The target was a DUF433 domain-containing protein from Alphaproteobacteria: MLLLKRIVATPGVLGGKPRVDGTRVGVSHILAALAAGDTADEIVEALPWLSHDDIKAALLYGAYSAERPPVQAAE

The starting binder was a nanobody, numbered sequentially rather than by an antibody scheme: QVQLQESGGGLVQSGGSLRLSCAASRNISSINYVGWYRQAPGNQRELVASITKGGTLKYVDSVKGRFTISRDIAENTVYLQMNSLNPEDTAVYYCKGILYENGILGSYWGKGTQVTVSS

Predicted structure:
């Protein structure tokens, strides 16, 4: 997906965790904000260097990552 | 971490005015977004007005021309001036802040302040 190209992981930046390319904004923090009830509009207003496509990219990355079975469920 | 404390709520007659304050536990100029929200019984919490670090203001249509959001860096407080109040403005009003710091994005809510507008 072209949107997934917006997400990068670089050693030494956020401990190598996924982030929006060109920023230090982590995917996990965007997803946690959305889960806490923050809207994409609020996040982009708070962080105007992000776009709505960056928010969509973080969501898509989360969906891709969730295709793996959770380790706890295998117990 | 940010702690937010609302004040200034109360009982007011229709047509009256109130000024809500949202005092922050850290420098308000460093907080990326501050919004006022309200929730009437049986309804979802809704945005009323917001101000960003860069000074961009937004208002819901129902309060445009009556409410003004502002901030005072010296007092470390965001205000909501509410004029021409009517009973439909009755709700608990909440302050929400969004902070981005060191790659971490967090949001924080105050405990709310009751505004009651009698007819």
């Amino acid at each position: 997906m072209l949107l997934l190209k917006r997400i990068v992981a670089t050693p030494g930046v956020l401990g190598g965790k996924p982030r929006v390319d060109g920023t230090r904004v982590g995917v996990s923090h965007i997803l946690a904000a959305l889960a806490a009830g923050d809207t994409a509009d609020e996040i982009v207003e708070a962080l105007p260097w992000l776009s709505h496509d960056d928010i969509k990219a973080a969501l898509l990355y989360g969906a891709y990552s969730a295709e793996r079975p959770p380790v706890q469920a295998a117990e | 971490q940010v702690q937010l404390q609302e004040s200034g709520g109360g009982l007011v007659q229709s047509g009256g005015s109130l000024r809500l304050s949202c005092a922050a536990s850290r420098n308000i100029s460093s907080i990326n977004y501050v919004g006022w929200y309200r929730q009437a019984p049986g309804n979802q919490r809704e945005l009323v007005a917001s101000i960003t670090k860069g000074g961009t203001l937004k208002y819901v249509d129902s309060v445009k021309g009556r409410f003004t959001i502002s901030r005072d860096i010296a007092e470390n407080t965001v205000y909501l001036q509410m004029n021409s109040l009517n009973p439909e403005d009755t709700a608990v009003y909440y302050c929400k802040g969004i902070l981005y710091e060191n790659g971490i994005l967090g949001s924080y809510w105050g405990k709310g302040t009751q505004v009651t507008v009698s007819s």

All structures and binding outcomes described here were computed predictions, and none was measured experimentally.

The first design combined the binder swaps Y100L and S107V, both in CDR3. Y100 had lain against target V25, L47 and W49 and hydrogen-bonded to the backbone of target R24, while S107 had hydrogen-bonded to target D38. Following these swaps, the binder was predicted to bind far less tightly than the starting sequence, which remained the template, the best design so far. No reliable complex emerged. Losing either the ring or the hydroxyl contacts could have been responsible.

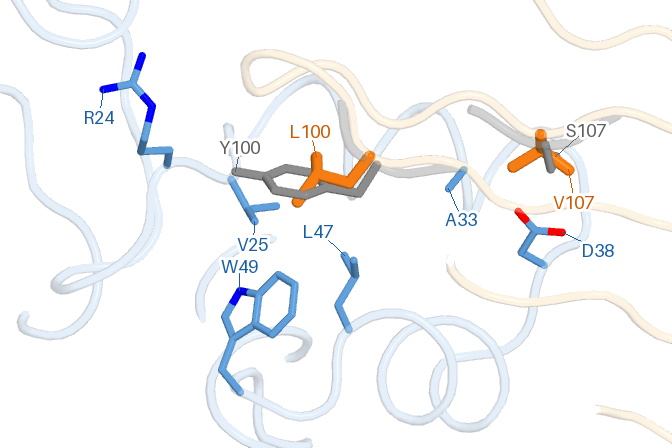
Y100L and S107V near target R24, V25, D38, L47 and W49, with old side chains gray, new ones orange and target residues blue. Dashes in these pictures mark polar contacts in a single prediction; the discussion ignores those that don't recur across predictions.

The next swap, T52R, replaced a CDR2 threonine that rested on target E45. Taken on its own, it appeared to disfavor predicted binding. Arginine still touched E45 but formed no salt bridge, and binder Y33 lost contact with target E42, so the added bulk may have disturbed its surroundings without compensation.

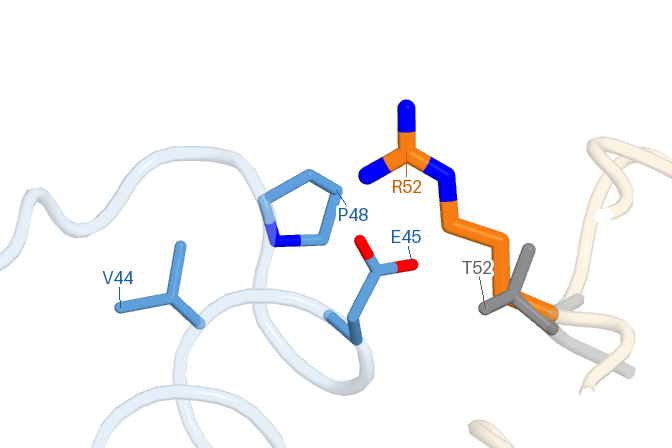
T52R beside target V44, E45 and P48.

Y100F and G106S were then made together. Binder Y100 had touched target R24, V25, L47 and W49, whereas G106, also in CDR3, had no stable partner. Relative to the template, predicted affinity was raised, and both swaps were carried forward. Phenylalanine kept the hydrophobic contacts without the hydrogen bond to R24, suggesting that the hydroxyl was dispensable. S106 made no lasting contact, and binder Y33 lost target E42. Neither swap could be credited alone.

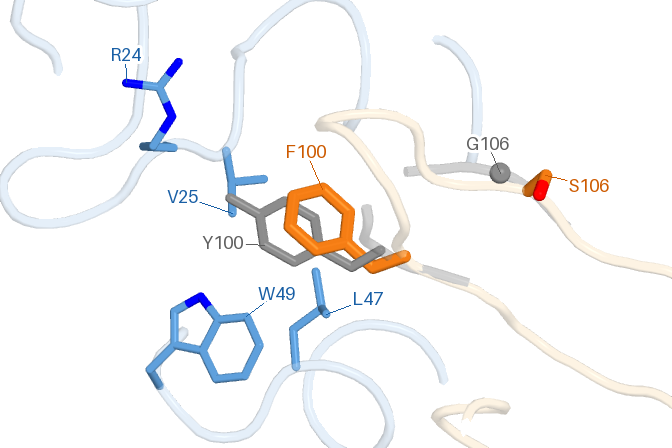
Y100F and G106S with target R24, V25, L47 and W49.

Another design paired N32E in CDR1 with F100Y. N32 had touched target A46 and hydrogen-bonded to its backbone, and F100 had covered target V25, L47 and W49. Modelled binding after these swaps was reduced. Both new residues kept the packing, but E32 lost the hydrogen bond and tyrosine did not recover its bond to target R24. Glutamate lacks the amide donor of asparagine, which may have contributed.

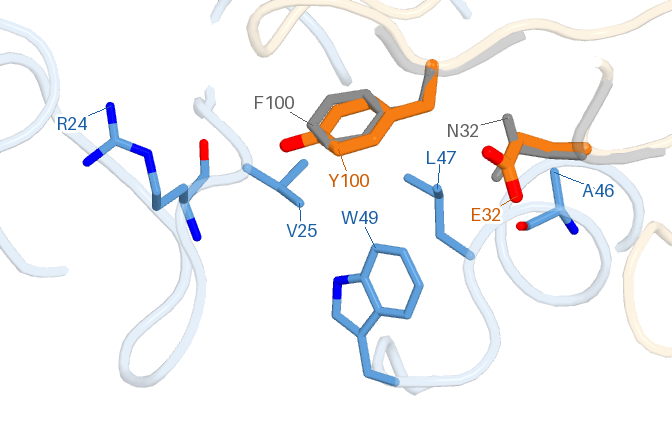
N32E and F100Y with target R24, V25, A46, L47 and W49.

S50F in CDR2 and S107K in CDR3 replaced serines that hydrogen-bonded to target E45 and D38, respectively. With both swaps, the binder was expected to bind far less tightly, and it could not be placed with confidence. Although lysine complements an acidic surface, one or both sites may have had room for only a small side chain.

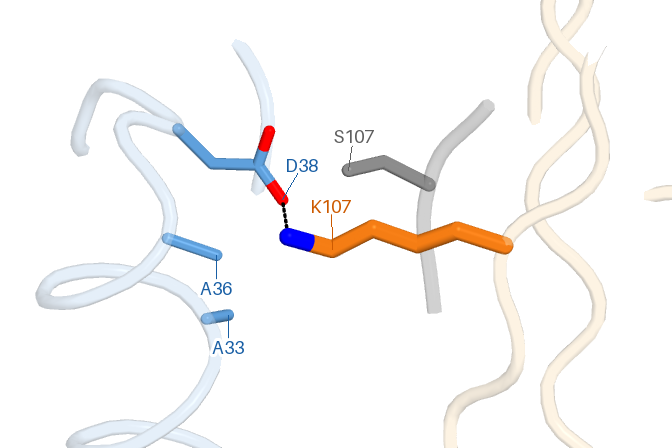
S107K near target A33, A36 and D38.

Y33N exchanged a CDR1 tyrosine that lay against target E45 and A46. By itself, it appeared strongly unfavorable to predicted binding. No dependable pose was found, perhaps because a short amide could not replace the broad face of a ring on the target helix.

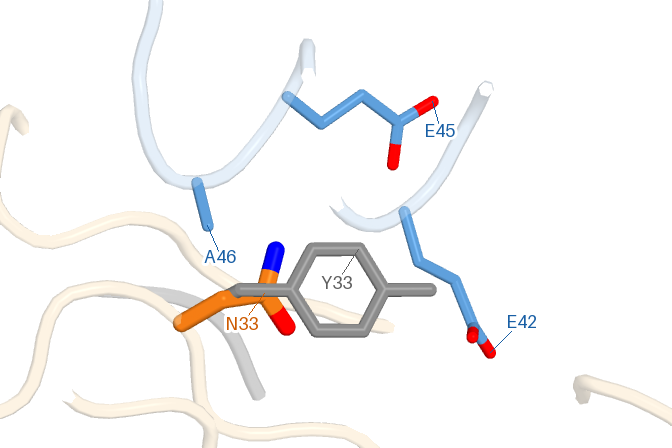
Y33N beside target E42, E45 and A46.

K96R altered the CDR3 lysine that formed salt bridges with target D38 and E42 and also leaned on E42. Compared with the template, computed affinity was greatly lowered. Arginine retained both bridges and shifted its packing to D38, so the contacts did not explain a loss of this size.

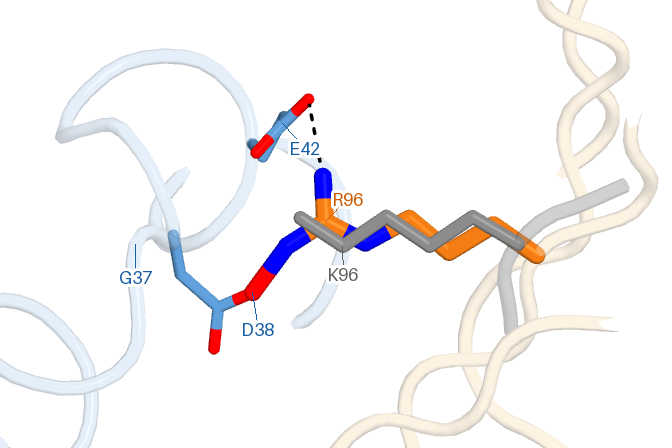
K96R with target G37, D38 and E42.

K96S placed a serine at the same site between target D38 and E42. Predicted binding after this swap was sharply reduced, with no reliable pose. Serine could supply neither salt bridge. Together with the arginine result, this implied that both the charge and the shape of lysine mattered.

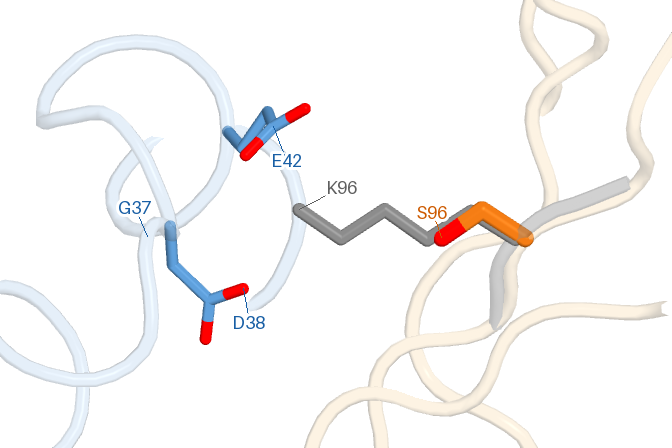
K96S, laid onto the earlier design's pose, with target G37, D38 and E42.

G103D added a side chain to a CDR3 glycine whose backbone hydrogen-bonded to target H29. Following this swap, the binder was predicted to bind more tightly, and it became the template. Aspartate gave up that bond but touched target L14 and R24, forming a salt bridge with the latter. Binder I104 and L105 gained contact with H29, while L105 left target I43. The new charge pair was the likeliest source of the gain.

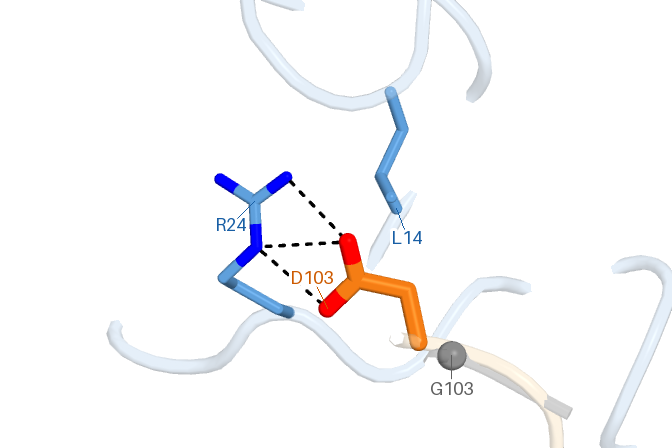
G103D beside target L14 and R24.

F100L substituted an aliphatic side chain for the ring on target V25, L47 and W49. In isolation, it appeared to disfavor modelled binding. Leucine reached L47 and W49 but not V25, and binder L105 lost target H29. Contacts gained elsewhere apparently did not offset the poorer coverage of this hydrophobic patch.

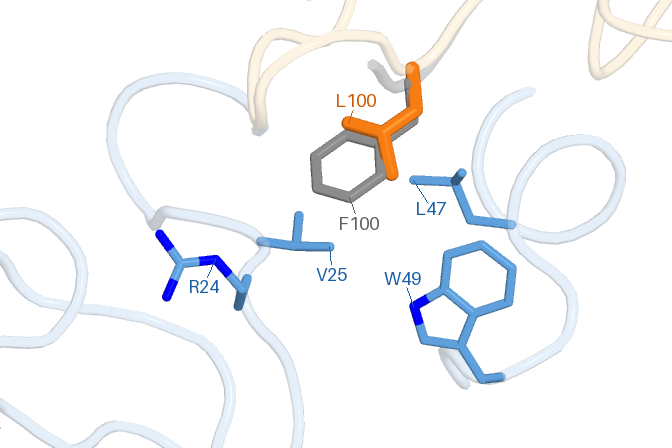
F100L with target R24, V25, L47 and W49.

K96R was next combined with L105F in CDR3. K96 had paired with target D38 and E42, and L105 had touched target H29, A33 and L47. Relative to the template, predicted affinity was much lower. Both new residues kept those partners, although among other shifts binder F100 traded target W49 for H29. Since K96R had been very costly alone, the effect of L105F remained unresolved.

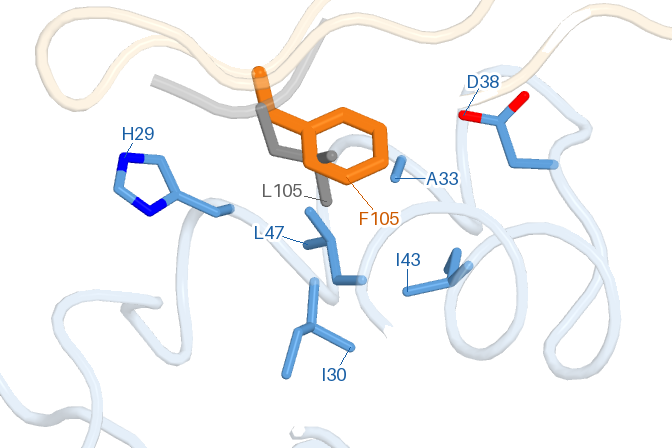
L105F among target H29, A33, I43 and L47.

F100H put a smaller, more polar ring where phenylalanine had met target V25, L47 and W49. Computed binding after the swap was reduced. Histidine held only L47, suggesting that aromaticity was insufficient without a broad nonpolar surface.

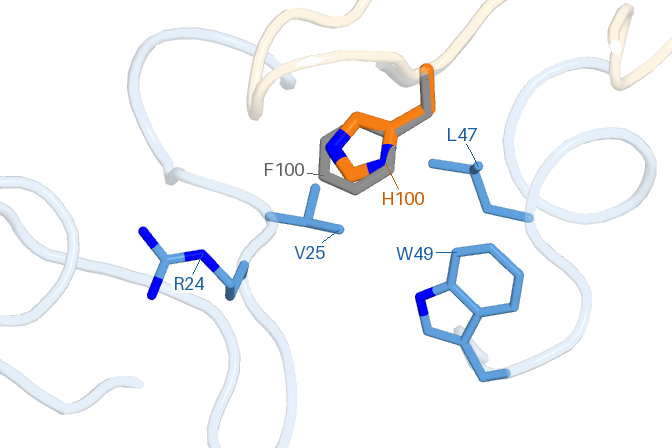
F100H with target R24, V25, L47 and W49.

F100W replaced the same phenylalanine, on target V25, L47 and W49, with a bicyclic ring. The resulting binder was expected to bind more tightly and was adopted as the template. Tryptophan kept those contacts and extended to target R24 and H29. Binder D103 regained its backbone bond to H29, and binder Y33 and K58 settled against target E42 and E45, respectively, although packing of D103 on R24 and of binder I104 on H29 was lost. Fuller coverage of the patch probably explained the gain, consistent with the leucine and histidine results.

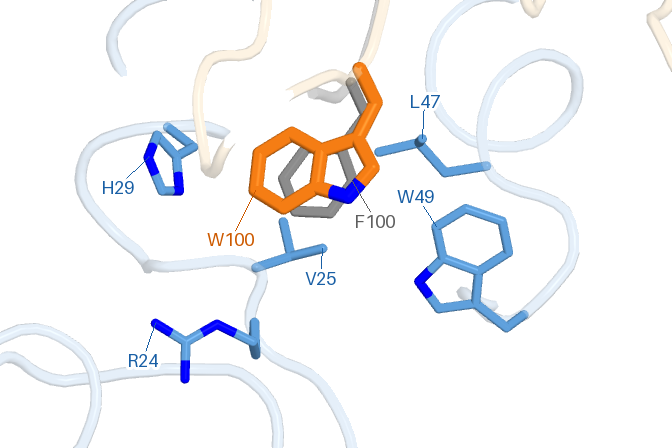
F100W with target R24, V25, H29, L47 and W49.

W100P and L105I were introduced together. W100 had spanned target R24, V25, H29, L47 and W49, and L105 had touched target H29, A33 and L47. As a pair, the swaps appeared to disfavor predicted binding strongly. Proline retained only L47, and isoleucine lost H29. Removal of the large ring was a plausible cause, though a constrained backbone or the branching of isoleucine could have contributed.

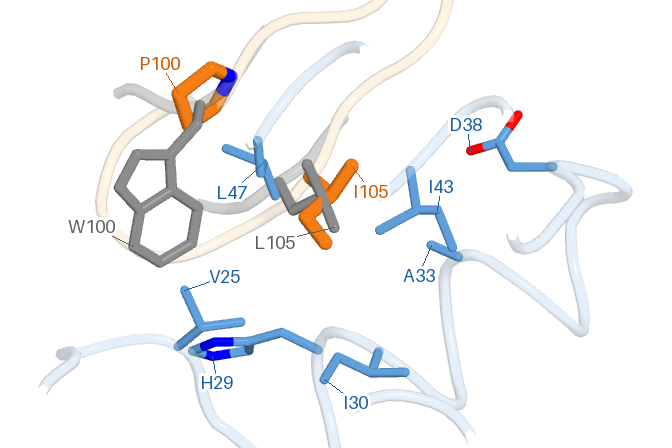
W100P and L105I with target V25, H29, A33 and L47.

K58L changed a CDR2 lysine that lay along target E45 and formed a salt bridge with it. Against the template, modelled affinity fell steeply, and no trustworthy complex was obtained. Leucine offered nonpolar bulk without charge, so the salt bridge had probably been important.

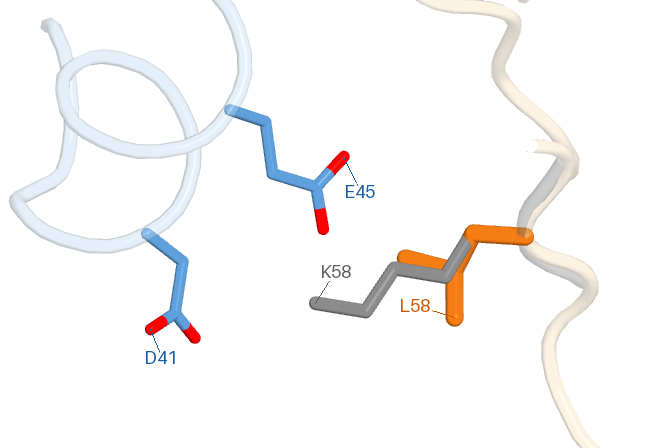
K58L, laid onto the earlier design's pose, with target D41 and E45.

I98N replaced a CDR3 isoleucine seated on target E42 and A46. Predicted binding afterwards was greatly reduced. Asparagine abandoned that packing and hydrogen-bonded to target D38, while binder S107 lost its own bond to D38 and binder L105 lost target H29. The new bond seemed merely to displace an existing one, at the cost of nonpolar contact.

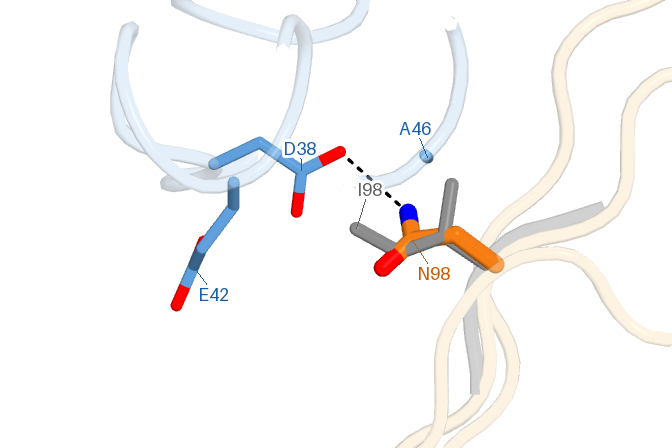
I98N with target D38, E42 and A46.

The best design overall carried Y100W, G103D and G106S, had a confidently modelled interface, and was predicted to bind far better than the starting nanobody: QVQLQESGGGLVQSGGSLRLSCAASRNISSINYVGWYRQAPGNQRELVASITKGGTLKYVDSVKGRFTISRDIAENTVYLQMNSLNPEDTAVYYCKGILWENDILSSYWGKGTQVTVSS

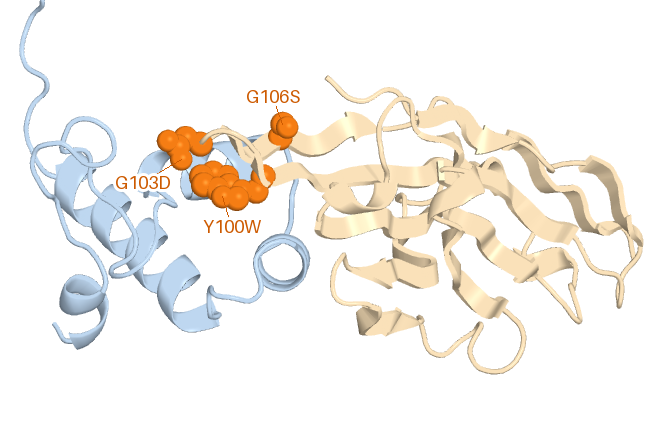
The final complex, with the target pale blue, the binder pale orange and side chains that differ from the start as orange spheres.

The predictions favored a binder that met the acidic target residues with lysines, K96 for D38 and E42 and K58 for E45. Around these, they favored an aromatic Y33 and a nonpolar I98 against the target helix bearing E42 and A46. The hydrophobic patch of target V25, L47 and W49 was best served by a large ring at binder position 100, tryptophan above the others tried, and target R24 by aspartate at binder position 103. Hydrogen bonds from binder N32, Y37 and S107 and packing by L105 persisted, although none was tested alone, and S106 had no demonstrated role.

The predictions argued against small or polar replacements at binder positions 33, 98 and 100, and against removing either lysine. They also disfavored arginine at binder positions 52 and 96, suggesting that positive charge suited this acidic surface only when the side chain also fitted.